Variants of a minibinder against MazF

The target is the toxin MazF: MTKGKIFLVPFPYDDLSANKLRPAACLTNPLGARRHVIIAYITSRLPTNLLETDIVLDASHPDFQASGLRVPSTIRLHQLVSVSTVVVQRELGELSSDTQAQIAEKLYTLLSQ

The starting binder is: SRKYFKFLLEVLKRLMKHMIIFSGEKIEDPDEVIEEAAEALFNLENSDDEEEKEKAREIMRRIDKEFPAFAAQIEVGYKFLKDLLKDLQ

All structures and changes in binding described here come from computation, not from measurement.

Q: Phe22, in a binder loop, rests against target Tyr13 and Asp14. What does Phe22→Val do?

A: The variant ranks about level with the start, which remains the reference. Valine touches the same two residues, so an aromatic ring seems unnecessary here.

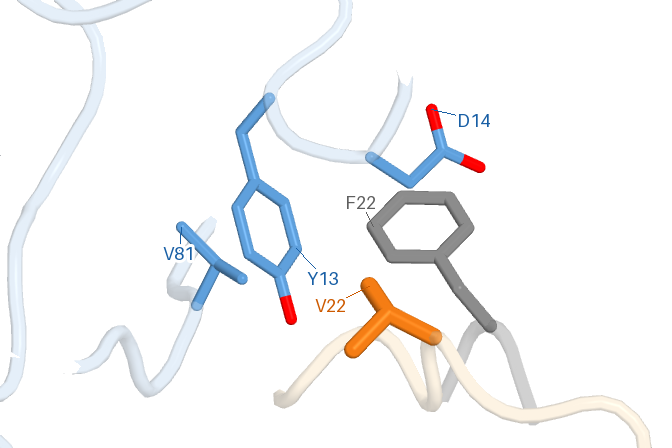
Phe22→Val, with the old side chain in gray, the new one in orange, and target Tyr13, Asp14 and Val81 in blue. Only one of the repeated predictions is pictured each time, with dashes for its possible hydrogen bonds; a bond that most other predictions lack is treated as absent in the text.

Q: Val11 in binder helix 1 touches target Leu111, and Met19 in the following loop touches target Ile38 and Ser82. How do Val11→Leu and Met19→Ile fare together?

A: Predicted affinity rises, and this variant becomes the reference. Leu11 stays on target Leu111, while Ile19 keeps methionine's partners and adds target Val81. A closer hydrophobic fit is plausible, but this pair alone cannot show which mutation matters.

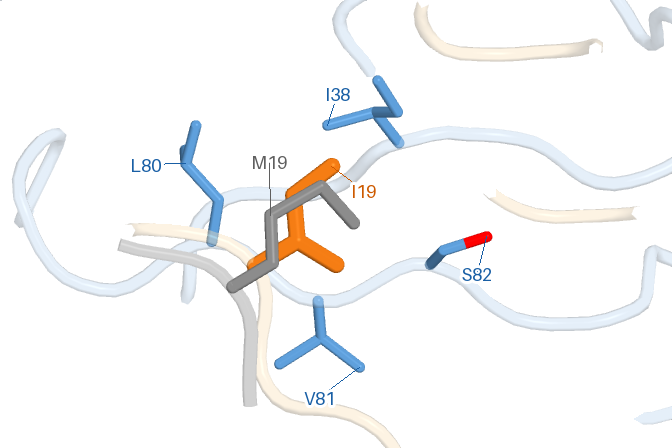
Met19→Ile beside target Ile38, Leu80, Val81 and Ser82.

Q: Asp87, near the end of binder helix 4, forms a salt bridge with target Lys3. What follows from Asp87→Glu?

A: The variant scores above the reference and replaces it. Glutamate keeps the salt bridge and also touches target Ala104. Its extra methylene may let the charge reach its partner more comfortably.

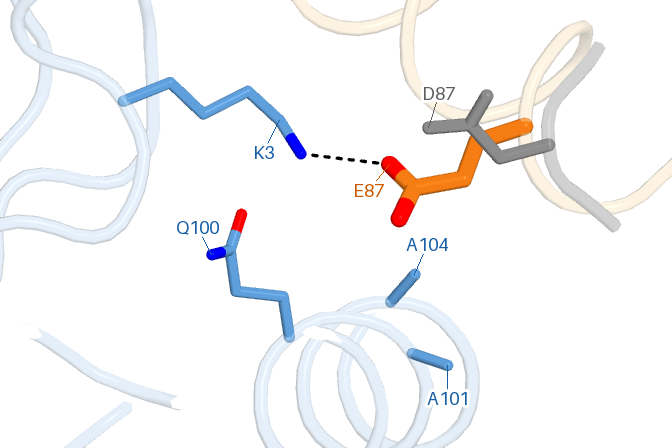
Asp87→Glu with target Lys3, Gln100, Ala101 and Ala104.

Q: Arg14 in binder helix 1 lies against target Leu111 and hydrogen-bonds to the target backbone at Leu111, Ser112 and Gln113. What happens with Arg14→Trp?

A: Predicted binding is far weaker, and arginine stays. Tryptophan touches target Leu110 and Leu111 but makes none of those hydrogen bonds, and nearby binder His18 loses contacts with target Leu80 and Leu110. The bulky, rigid ring probably disturbs the fit of its neighbours.

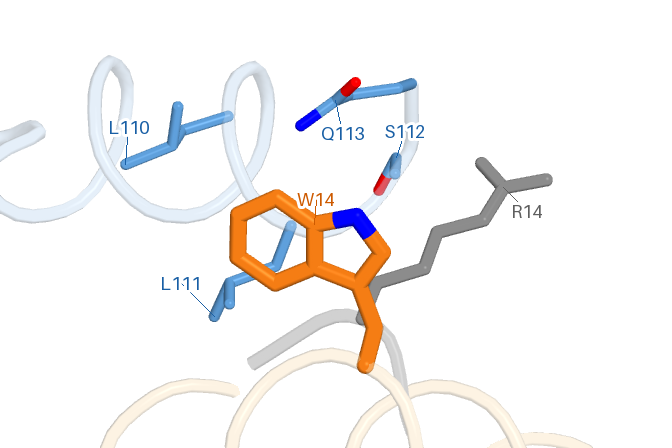
Arg14→Trp beside target Leu110, Leu111, Ser112 and Gln113.

Q: Phe7 in binder helix 1 only grazes target Tyr108. Does Phe7→Val make a difference?

A: It ranks lower, so the reference keeps phenylalanine. Valine finds no lasting contact with the target. It is probably too short to reach the tyrosine, and the ring may also help support the binder's own helices.

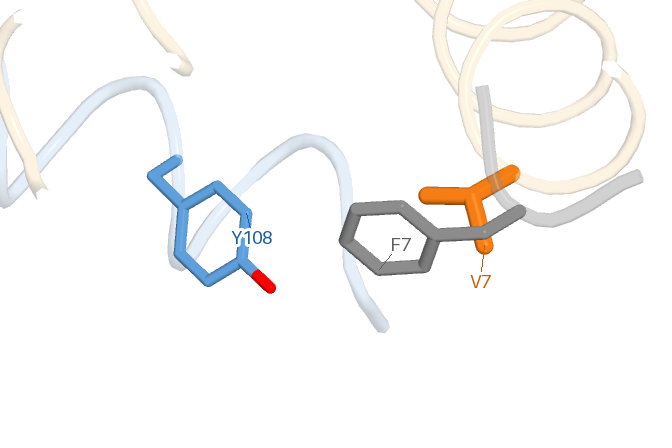
Phe7→Val with target Tyr108.

Q: In the current reference, binder Phe22 sits against target Tyr13. How does Phe22→Met compare?

A: Predicted affinity is essentially unchanged, and the mutation is not kept. Methionine merely brushes target Pro12 and Val81. Together with the valine result, this suggests that the side chain at this loop position contributes little.

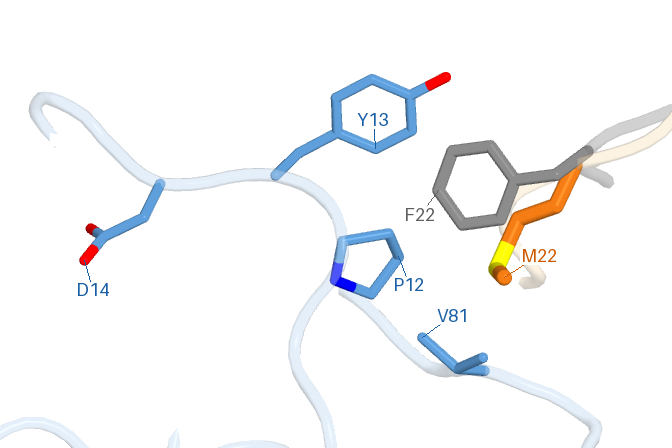
Phe22→Met among target Pro12, Tyr13, Asp14 and Val81.

Q: His18 in binder helix 1 touches target His78 and Leu110, hydrogen-bonds to the His78 backbone, and pairs its own backbone with that of target Leu80. What comes of His18→Ile?

A: The two designs score about alike, and histidine stays. Isoleucine gives up the hydrogen bonds and leans on target Leu80 and Leu110. Nonpolar contact with the two leucines may compensate for the polar contacts lost.

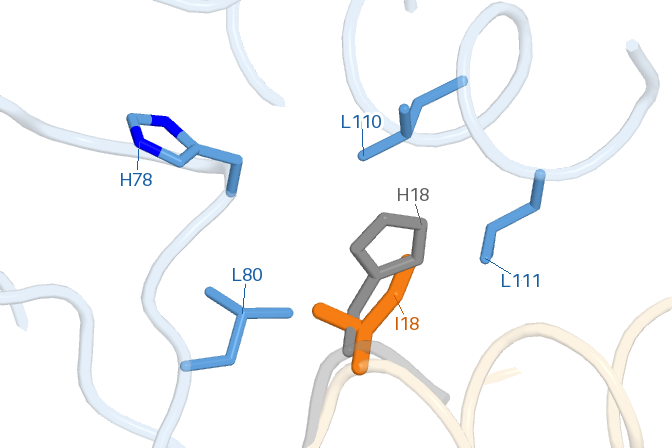
His18→Ile with target His78, Leu80, Leu110 and Leu111.

Q: Binder Ile19 now makes only light contact with target Ile38, Leu80 and Ser82. What if Ile19→Met restores the starting residue?

A: The ranking hardly moves, and Ile19 remains. Methionine settles against all three and target Val81, so more contact need not mean stronger predicted binding. The tie hints that Val11→Leu supplies the gain of the earlier pair, although that mutation is not tested alone.

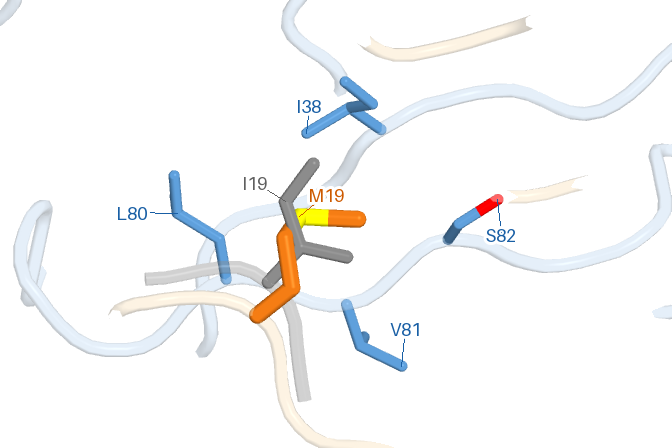
Ile19→Met beside target Ile38, Leu80, Val81 and Ser82.

Q: Gln73 in binder helix 4 just skims Ser82, on a target strand. What is the effect of Gln73→Ser?

A: Predicted binding is stronger, and the variant becomes the reference. Ser73 hydrogen-bonds to target Ser82, and binder Ile20 gains a backbone hydrogen bond to the same residue. The shorter side chain may let the binder loop seat more closely along the strand, outweighing a few contacts lost elsewhere.

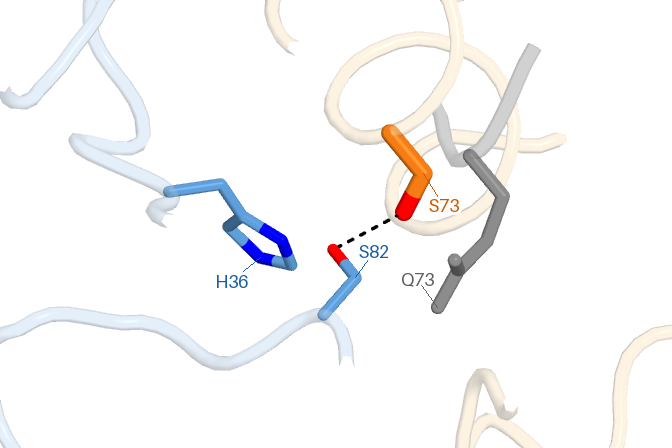
Gln73→Ser with target His36 and Ser82.

Q: With Ser73 in place, binder Ile19 rests on target Ile38 and Ser82. Where does Ile19→Leu rank?

A: About even with the reference, which stands. Leucine adds contacts with target Leu80 and Val81, while binder His18 loses its hydrogen bonds to target His78 and Leu80. The position appears to accept similarly sized hydrophobic side chains, however they branch.

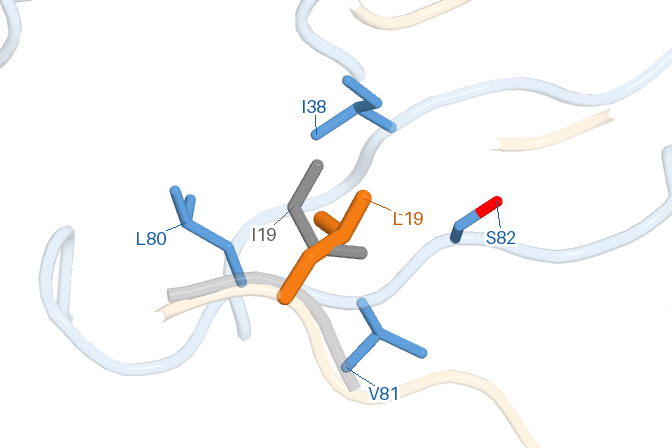
Ile19→Leu beside target Ile38, Leu80, Val81 and Ser82.

Q: Ala72 in binder helix 4 lies against target Arg34 and His36. How does the design respond to Ala72→Gln?

A: It is inferior by the score, and alanine is retained. Glutamine keeps both contacts and adds a hydrogen bond to the backbone of target Leu31, but binder Pro68 leaves target Arg34 and binder Phe7 leaves target Tyr108. Accommodating the longer side chain may shift the binder at a cost the new bond does not repay.

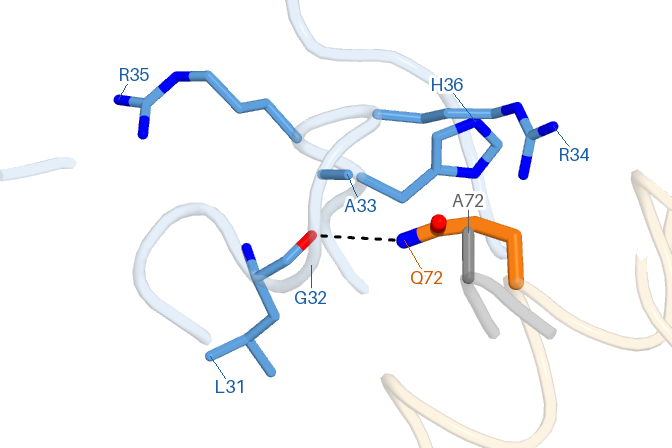
Ala72→Gln with the target stretch from Leu31 to His36.

Q: Binder loop residue Ile20 touches target Gln79 and pairs backbone to backbone with target Leu80 and Ser82. What does Ile20→Met change?

A: Predicted affinity holds steady, and the reference is unchanged. Methionine touches target Tyr13 in place of Gln79, and both backbone bonds persist. This position probably works mainly through its main chain.

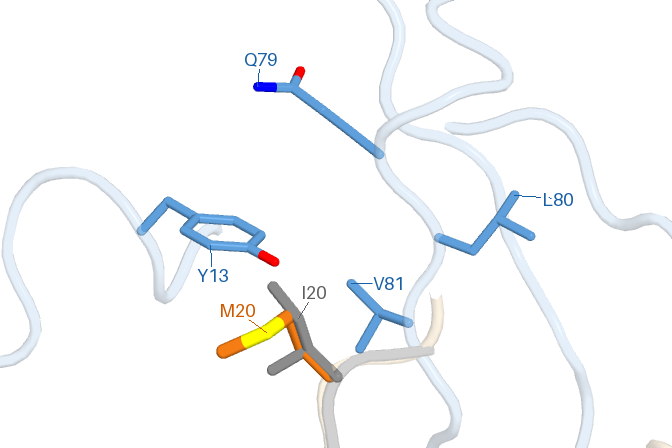
Ile20→Met among target Tyr13, Gln79, Leu80 and Val81.

Q: Leu88, at the end of binder helix 4, contacts Glu105 and Tyr108 on a target helix. How does Leu88→Val fare?

A: It scores on a par with the reference and is not adopted. Valine touches target Ala104 and Tyr108, so a smaller nonpolar group seems sufficient for this patch.

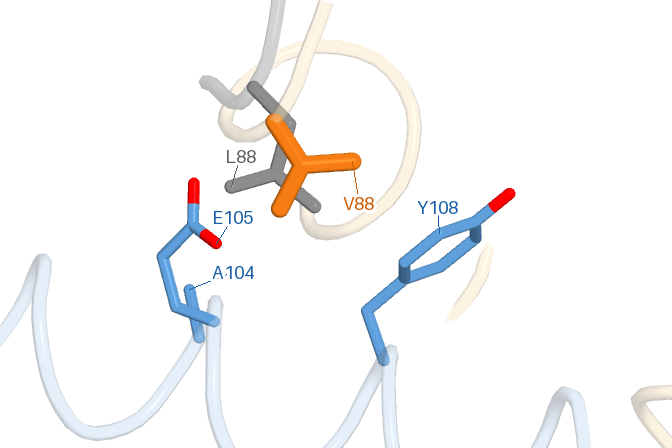
Leu88→Val with target Ala104, Glu105 and Tyr108.

Q: Binder Ile19 still lies on target Ile38 and Ser82. What about Ile19→Glu?

A: Predicted affinity falls, so isoleucine stays. Glutamate hydrogen-bonds to target Ser82 but loses Ile38, and the backbone bond from binder Ile20 to target Ser82 disappears. Since methionine, isoleucine and leucine all serve here, the likely cost is placing a charge on a largely nonpolar surface.

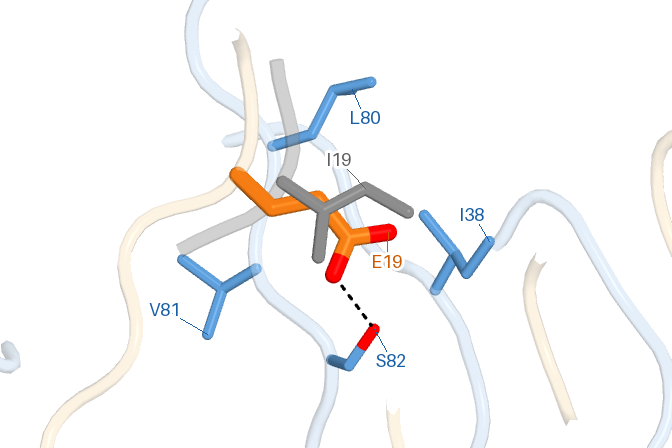
Ile19→Glu beside target Ile38, Leu80, Val81 and Ser82.

Q: Binder Glu87 pairs with target Lys3, and binder Leu88 touches target Glu105 and Tyr108. What results from combining Glu87→Asp with Leu88→Met?

A: Predicted binding is much the same, and neither mutation is carried forward. Asp87 has no stable target partner, while Met88 spans target Ala104, Glu105 and Tyr108. The methionine may offset the lost salt bridge, or the bridge may matter little in this design.

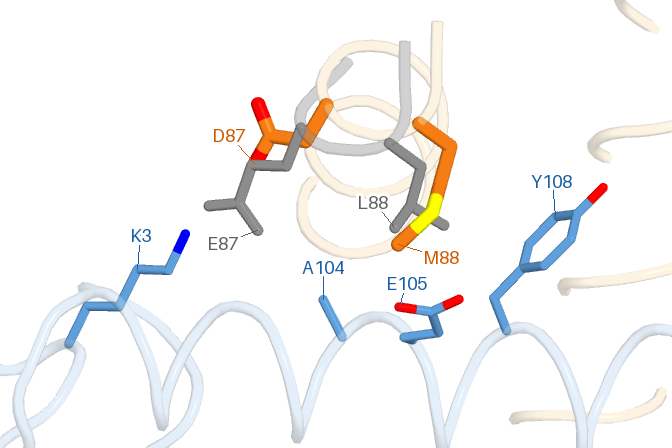
Glu87→Asp and Leu88→Met with target Lys3, Ala104, Glu105 and Tyr108.

Q: Binder Arg14 touches target Leu111 and now bonds to the target backbone at Leu111 and Gln113, while binder Glu87 bridges to target Lys3. How do Arg14→Ile and Glu87→Asp do together?

A: The variant ranks alongside the reference, which is kept. Ile14 holds on to target Leu111 without the hydrogen bonds, and Asp87 keeps the salt bridge. This suggests that tryptophan's penalty at position 14 owes more to bulk than to lost bonds. The contacts do not clearly explain why glutamate's earlier advantage over aspartate fails to show here.

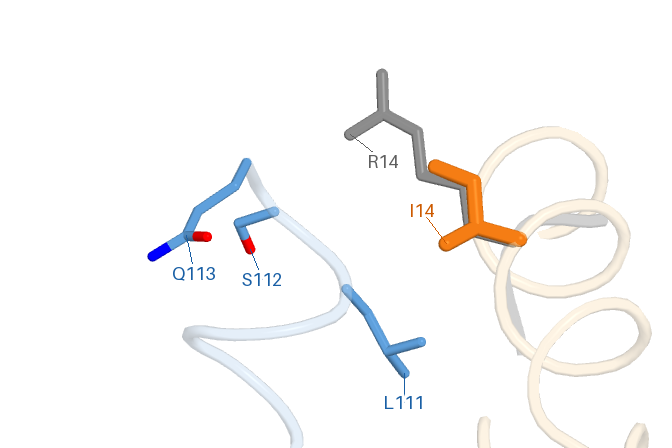
Arg14→Ile beside target Leu111, Ser112 and Gln113.

Q: Starting from those same contacts of binder Arg14 with target Leu111 and Gln113, what does Arg14→Lys do?

A: The score shows no real difference, and arginine remains. Lysine reproduces both the hydrogen bonds and the contact with target Leu111, presumably because it too has a flexible nonpolar stem and a positive tip.

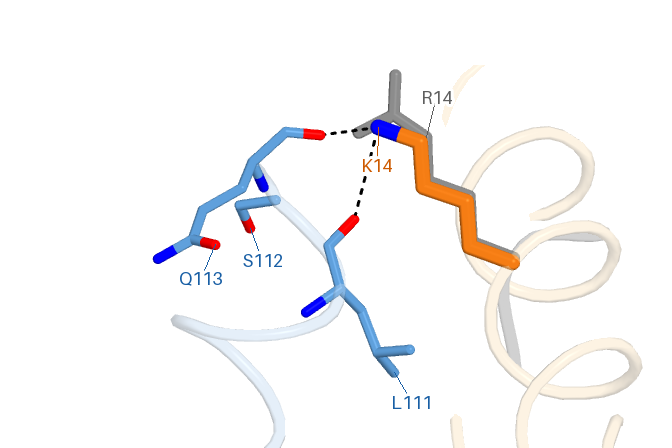
Arg14→Lys beside target Leu111, Ser112 and Gln113.

The best design overall carries Val11→Leu, Met19→Ile, Gln73→Ser and Asp87→Glu. It ranks far higher than the start, and its interface is predicted with confidence.

Its sequence is: SRKYFKFLLELLKRLMKHIIIFSGEKIEDPDEVIEEAAEALFNLENSDDEEEKEKAREIMRRIDKEFPAFAASIEVGYKFLKDLLKELQ

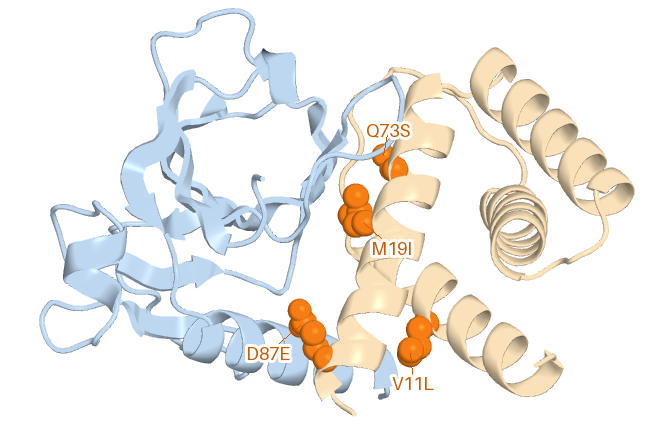
The final complex, with the target in pale blue, the binder in pale orange, and side chains that differ from the start as orange spheres.

Against MazF, the predictions favor hydrophobic cover for the target's last helix, with binder Phe7 on target Tyr108 and binder Leu11 and Leu15 on target Leu111. Binder Leu84, Leu85 and Leu88 also gather around that tyrosine, while binder Val76 and Phe80 cover target Thr28 and Ile38. Of these, positions 15, 76, 80, 84 and 85 are never varied, so their roles rest on modelled contacts alone.

Along target Leu80 to Ser82, the predictions favor a medium-sized hydrophobic residue at binder position 19, backbone pairing at 20, and a small hydrogen-bonding serine at 73. They prefer alanine to glutamine at 72 and, less consistently, glutamate to aspartate at 87, opposite target Lys3. Binder position 14 accepts arginine, lysine and apparently isoleucine, and positions 18, 20, 22 and 88 tolerate the nonpolar replacements tried. The changes to avoid are a bulky ring at 14, a short side chain at 7, a negative charge at 19 and a long side chain at 72, even though the last two each bring a new hydrogen bond in the model.